# Tuning a minibinder against citrate lyase acyl carrier protein

The binder covers a mostly helical face of the citrate lyase acyl carrier protein from Mesoplasma, where nonpolar side chains lie among charged ones, and reaches a neighboring loop and strand. All structures and binding outcomes here come from a model; none is measured.

Target sequence: MKITKKAMAGSVESGDILVTLEPSTTDKLDIVLTSTFDKQYHKNILDVAEQQLAALNITSGKVILNDQGALPGAIRARIITAVDRMGDAQ

Starting binder, 69 residues: MPELSDFSPEEQALIRRLAPQVRAFLGGEDLSRLTSDDLAAVARYIAAKNGDRITNRMARMVVQELRAQ

The predicted pose of the binder on its target:
């Protein structure tokens, strides 16, 4: 499935993550992460996000993650919600 | 507000089965940080993984079960 519409879930508040989905002209999935944590934690966030996006069959588009200390459960939930809202956008 | 008794026995069994699956999926996340809409989206996702389709009404009931601890 491709990201076909812009959608958002979450916030930039402490302990949360803001997930933004944007359409892209490429056939690739592009994940851009901004986090207040060091580079080792960046890989952990990306691994969680990649696994959740793969479970949703997202194969192309841009996913912008702005993390302020979110736990893995919040990361997964915000991605699920953003994809759900993309389907509901009219 | 809907009550669990408003649903068929088959629907009640599914709602009761989904609530702990949603909690397990979220791990140690503080549920108060997630909105009811967020939790309903997760409930629909978990149901779909199991091969079940649930209505928005059922998803909201799963959220109520999840929060009633």
């Amino acid at each position: 499935m491709k990201i076909t519409k812009k959608a958002m879930a979450g916030s930039v508040e402490s302990g949360d993550i803001l997930v933004t989905l944007e359409p892209s002209t490429t056939d690739k999935l592009d994940i851009v992460l901004t986090s207040t944590f060091d580079k080792q934690y960046h890989k952990n966030i990306l691994d969680v996000a990649e696994q959740q996006l793969a479970a949703l069959n997202i194969t192309s588009g841009k996913v912008i993650l702005n993390d302020q200390g979110a736990l893995p459960g919040a990361i997964r939930a915000r991605i699920i919600t953003a994809v759900d809202r993309m389907g509901d956008a009219q | 507000m809907p009550e669990l008794s408003d649903f068929s026995p088959e629907e009640q069994a599914l709602i009761r089965r989904l609530a702990p699956q949603v909690r397990a999926f979220l791990g140690g996340e503080d549920l108060s940080r997630l909105t009811s809409d967020d939790l309903a989206a997760v409930a629909r996702y978990i149901a779909a993984k199991n091969g079940d389709r649930i209505t928005n009404r059922m998803a909201r009931m799963v959220v109520q079960e999840l929060r009633a601890q």

Mutations always refer to the binder, and each trial is made from, and compared with, the best design so far.

## The nonpolar face and its rim

Trial 1 makes E29→Q + L34→W + Y45→F, and the variant is predicted to associate more readily with the target. In the binder's loop, Q29 keeps the contact with target A74, while the larger W34 spreads from target A77 onto A74 and R78. On helix 2, F45 gives up tyrosine's hydrogen bond to target Q52 but lies against Q52, A55, L56 and I80. Broader nonpolar contact may explain the gain, though no single mutation can be credited. All three are carried forward.

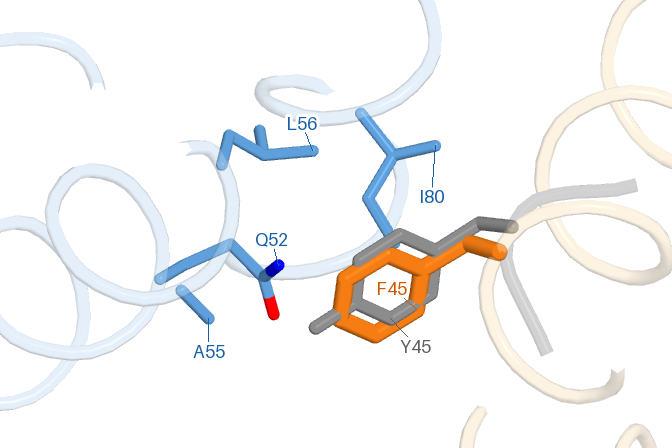
Y45→F beside target Q52, A55, L56 and I80, with the old side chain gray, the new one orange and target residues blue. Each close-up shows one of several predicted models, with close polar atoms joined by dashes; a bond that most other predictions lack is treated as absent in the text.

Trial 2, D37→N, is about neutral for predicted binding. Neither side chain at this helix 2 position holds a steady contact with the target, so the charge seems dispensable. D37 stays.

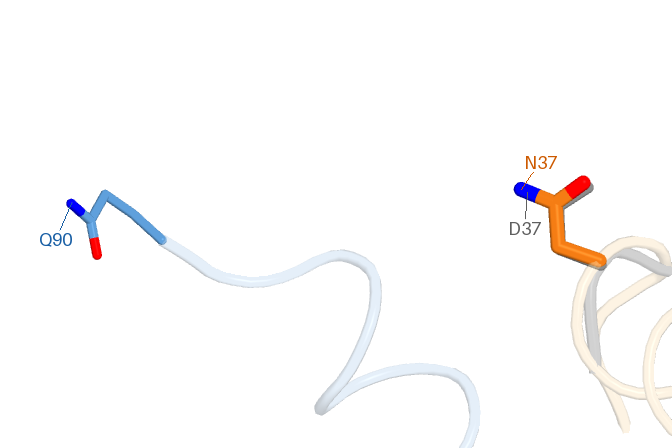
D37→N, shown with target Q90.

Trial 3 introduces R33→V, and predicted binding drops sharply. In the loop, R33 hydrogen-bonds to the backbone of target S14, and its own backbone bonds to target R78. The variant has no reliable placement on the target. Short, branched valine cannot donate a side-chain hydrogen bond and may also reshape the loop.

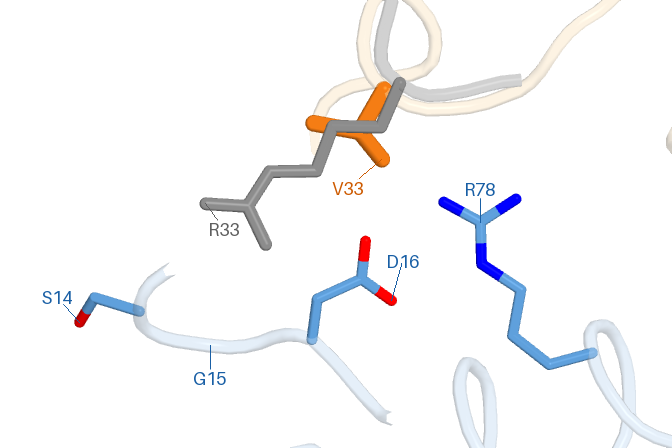
R33→V, overlaid on the earlier pose, near target S14, G15, D16 and R78.

## Helix 1 and the outlying helix 3

In trial 4, with F25→D, modelled recognition of the target is far poorer. F25, on helix 1, rests against target R76 and I80 and hydrogen-bonds to R76 through its backbone. With aspartate, the model finds no convincing complex. A nearby arginine apparently cannot compensate for replacing a nonpolar ring with a charge.

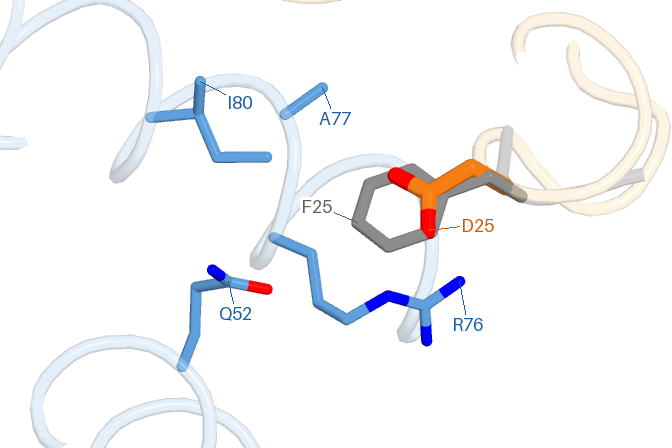
F25→D among target Q52, R76, A77 and I80.

When trial 5 introduces F25→A, the predicted complex is much weaker, and its arrangement is again uncertain. Alanine adds no charge and keeps the backbone groups, which suggests that the missing bulk against target R76 and I80 is enough to do the damage.

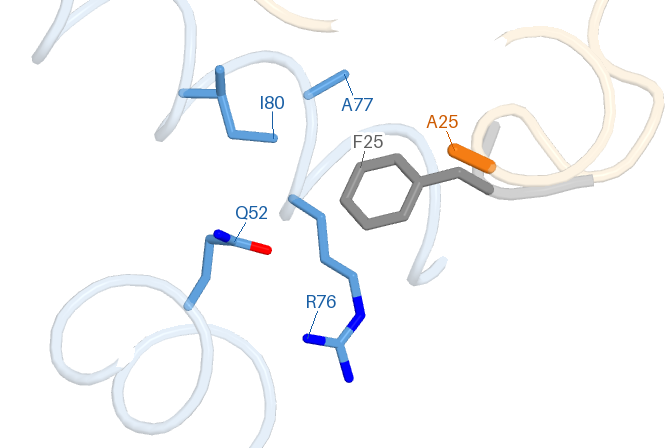
F25→A among target Q52, R76, A77 and I80.

Trial 6 makes R60→E, and the consequence is weakened predicted binding. This helix 3 position has no lasting target contact with either residue, although binder Q29 loses touch with target A74. The charge reversal may act indirectly; the contacts do not show how.

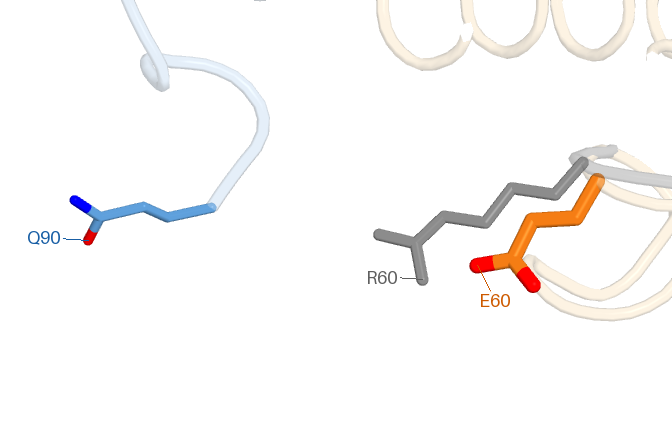
R60→E, shown with target Q90.

## The face of helix 2

The R44→A variant of trial 7 is predicted to associate far less readily. R44 forms a salt bridge with target D84, which alanine cannot make, and the binder no longer settles into a trustworthy position. The charge pair looks like an anchor.

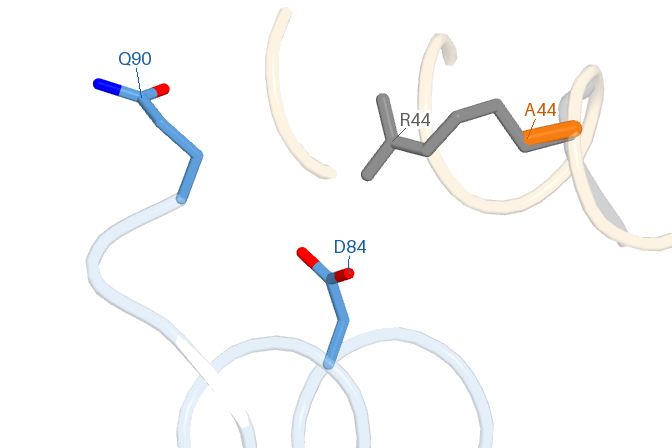
R44→A, overlaid on the earlier pose, near target D84 and Q90.

Trial 8, R44→I, is a large downgrade to predicted binding, also without a dependable complex. Isoleucine offers more bulk than alanine but nothing to pair with target D84. Both results suggest a need for arginine's charge and reach.

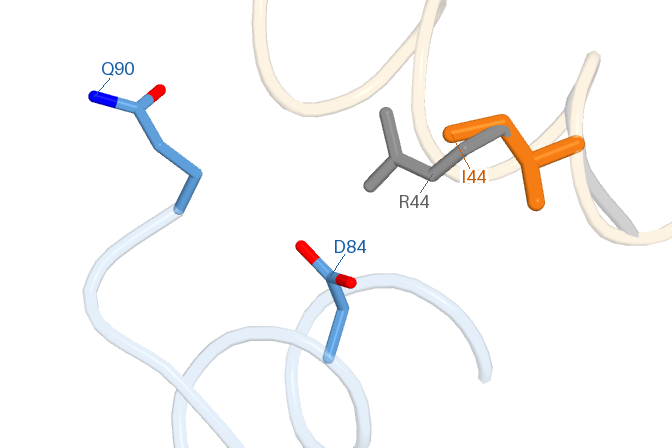
R44→I, overlaid on the earlier pose, near target D84 and Q90.

Given D37→S + D38→T + F45→E in trial 9, computed binding falls steeply and the binder's position is unresolved. D37 has no steady contact to lose, but D38 touches target T81 and pairs with R85, a salt bridge threonine cannot form. Glutamate at 45 would bring charge to the nonpolar patch of target A55, L56 and I80. Either change could be costly, and the trial does not separate them.

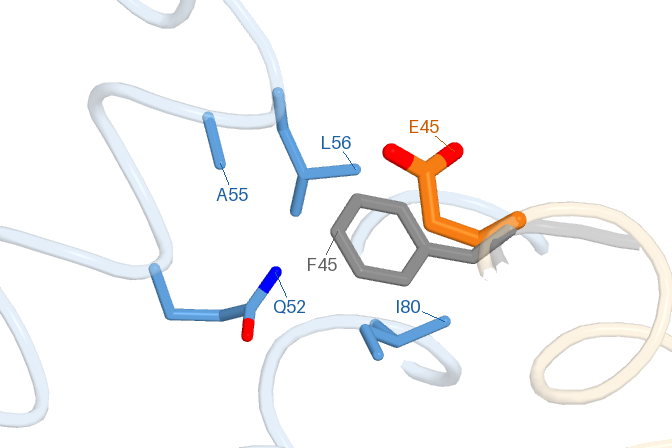
F45→E, overlaid on the earlier pose, near target Q52, A55, L56 and I80.

In trial 10, with F45→L alone, predicted recognition is much poorer, and no clear binding mode emerges. Leucine is still hydrophobic, so that property seems insufficient. Spanning target Q52, A55, L56 and I80 probably takes a broad, flat ring.

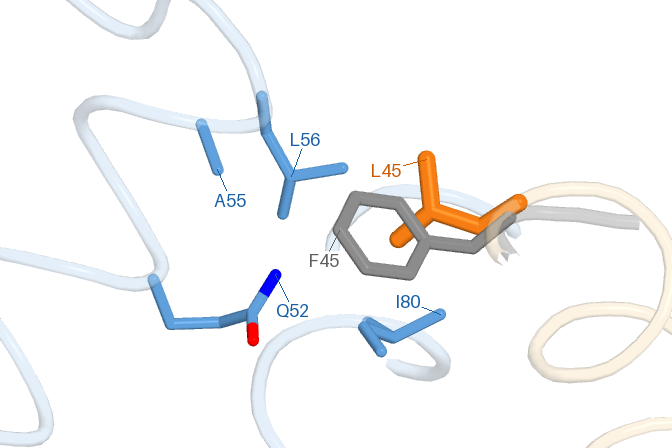
F45→L, overlaid on the earlier pose, near target Q52, A55, L56 and I80.

## Where helices 1 and 2 meet the target

When trial 11 introduces F25→Y, the modelled complex is tighter. The ring keeps its contacts with target R76 and I80, and the backbone bond to R76 survives. Tyrosine also touches and hydrogen-bonds to target Q52, a plausible source of the gain. Elsewhere, binder D38 trades packing against target T81 for a backbone hydrogen bond, and binder R33 loses its bond to target R78. Y25 joins the best design so far.

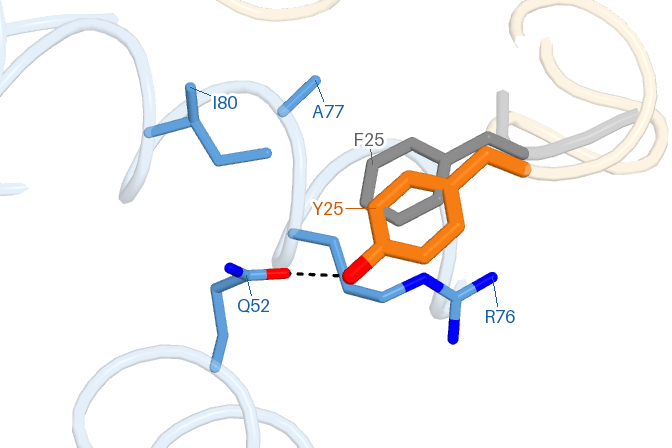
F25→Y among target Q52, R76, A77 and I80.

Trial 12 makes D37→Q, with greatly weakened predicted binding as the consequence. D37 only grazes target T81 and R85, yet the variant cannot be placed reliably. Asparagine, just one carbon shorter, was tolerated in the earlier design, and the contacts do not explain the difference.

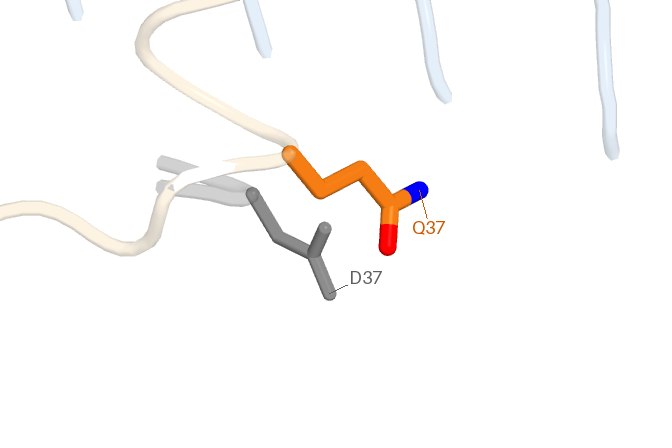
D37→Q, with no target residue close enough to draw.

The V42→L variant of trial 13 is expected to associate much less readily, and its docking is uncertain. V42, on helix 2, sits against target A77 and I80. Leucine reaches farther, so it may hold the helix away from a surface that valine already fits.

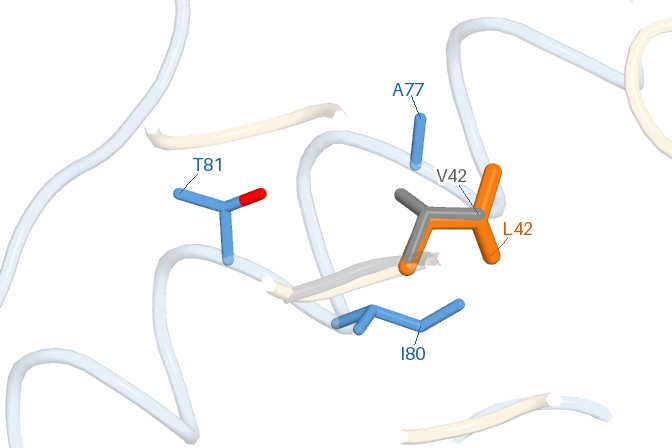
V42→L, overlaid on the earlier pose, near target A77, I80 and T81.

Trial 14, Y25→E + V42→I + F45→I, is a major downgrade to predicted binding and leaves no credible complex. All three original residues touch target I80. The mutations remove two rings, add a charge and enlarge the side chain facing target A77. Earlier single mutations make each suspect, but their shares are unknown.

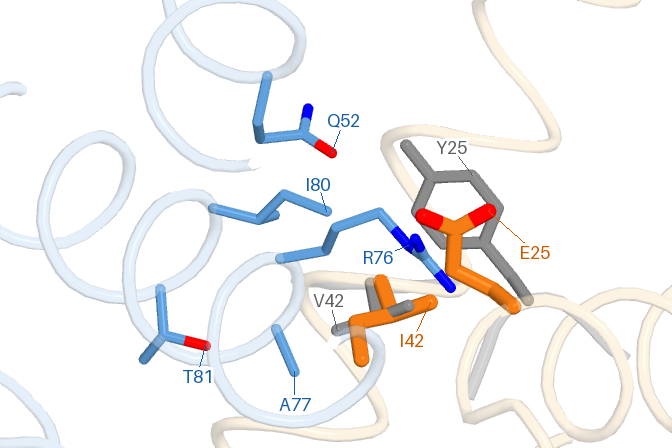
Y25→E + V42→I, overlaid on the earlier pose, near target Q52, R76, A77, I80 and T81.

Given A43→V in trial 15, predicted binding drops. Neither residue makes steady target contact, but binder D38 loses its backbone hydrogen bond to target T81. Valine is bulkier and less suited to helices than alanine, so it may disturb helix 2.

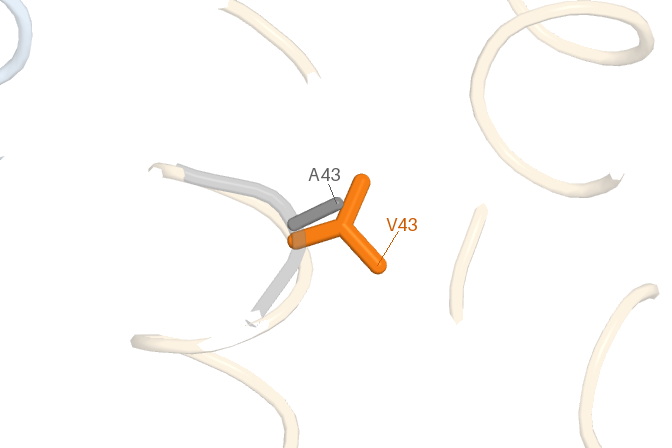
A43→V, with no target residue close enough to draw.

In trial 16, with Y25→F + L26→V + F45→V, computed recognition is far poorer and the binder's orientation is unsettled. F25 gives up the hydroxyl that bonds to target Q52, though phenylalanine served here before. L26 only brushes target G73 and A77. Losing the ring that covers target A55, L56 and I80 from position 45 is the likeliest cause, but it is not isolated here.

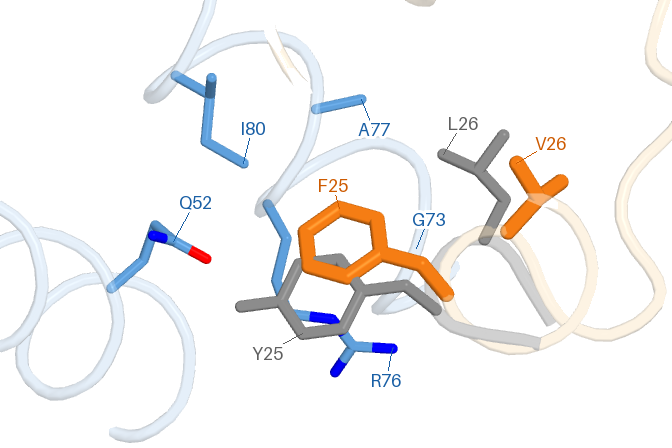
Y25→F + L26→V, overlaid on the earlier pose, near target Q52, G73, R76, A77 and I80.

When trial 17 introduces Y25→M, the predicted complex is tighter. Methionine gives up the hydrogen bonds to target Q52 and R76, keeps packing against R76 and I80, and adds G73 and A77. Its flexible chain may follow this surface more closely than a ring does. Binder Q29 gains a hydrogen bond to the backbone of target G15, while binder W34 leaves target A74. Binder D38 returns to packing against target T81, losing its bond there and a salt bridge to R78. M25 is carried forward.

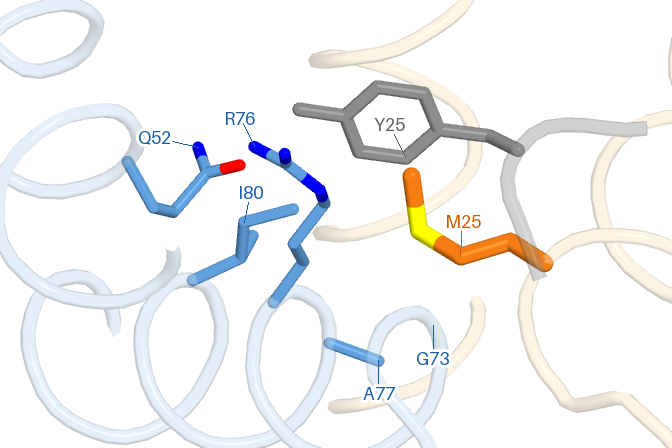
Y25→M among target Q52, G73, R76, A77 and I80.

## The loop and helix 2 together

Trial 18 makes R33→W + V42→Y + R44→K, and the consequence is severely weakened predicted binding, with no well-defined complex. R33 now only skims target E13, S14 and R78, and tryptophan may fit poorly at that polar edge. Tyrosine probably crowds target A77. Lysine keeps a positive charge for target D84 but has less reach and fewer hydrogen-bond donors. None can be blamed individually.

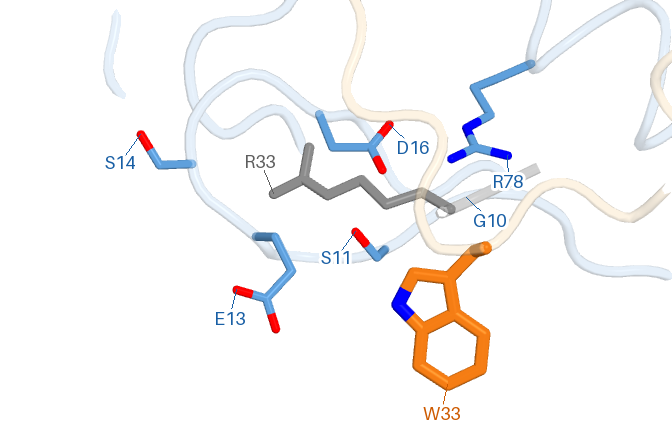
R33→W, overlaid on the earlier pose, near target E13, S14, D16 and R78.

## What this target wants from a binder

The best design overall, from trial 17, carries F25→M + E29→Q + L34→W + Y45→F. It is predicted to bind far better than the starting design, and its interface is modelled with confidence.

Final sequence: MPELSDFSPEEQALIRRLAPQVRAMLGGQDLSRWTSDDLAAVARFIAAKNGDRITNRMARMVVQELRAQ

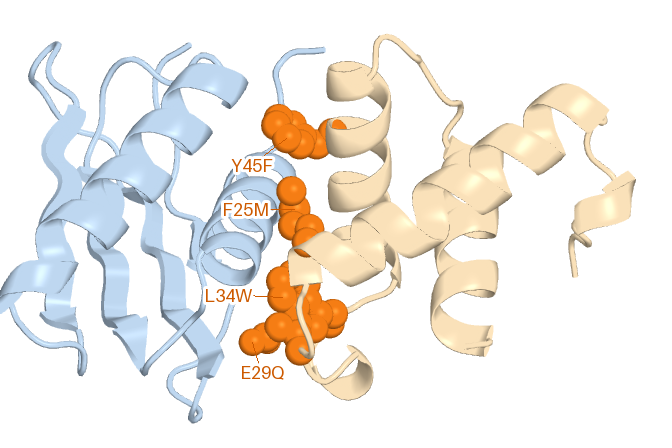
The final complex, with the target pale blue, the binder pale orange and side chains that differ from the start as orange spheres.

The predictions favor close nonpolar packing around target A77 and I80. Binder position 25 needs a large, uncharged side chain, with methionine ahead of tyrosine and tyrosine ahead of phenylalanine. Position 45 favors an aromatic ring over target A55, L56 and I80, and position 42 a compact valine against target A77. W34, covering target A77 and R78, and Q29, reaching target G15 and A74, belong to the favored set, though neither is tested alone.

Around that core, the predictions favor arginine at binder 44 to pair with target D84, which binder A41 also touches. They support keeping R33 in the loop and, less directly, D38 opposite target R85. They argue against small or acidic residues at 25, aliphatic ones at 45, and extra bulk at 42. Positions with little or no target contact also call for care, since D37→Q, A43→V and R60→E each lower predicted binding.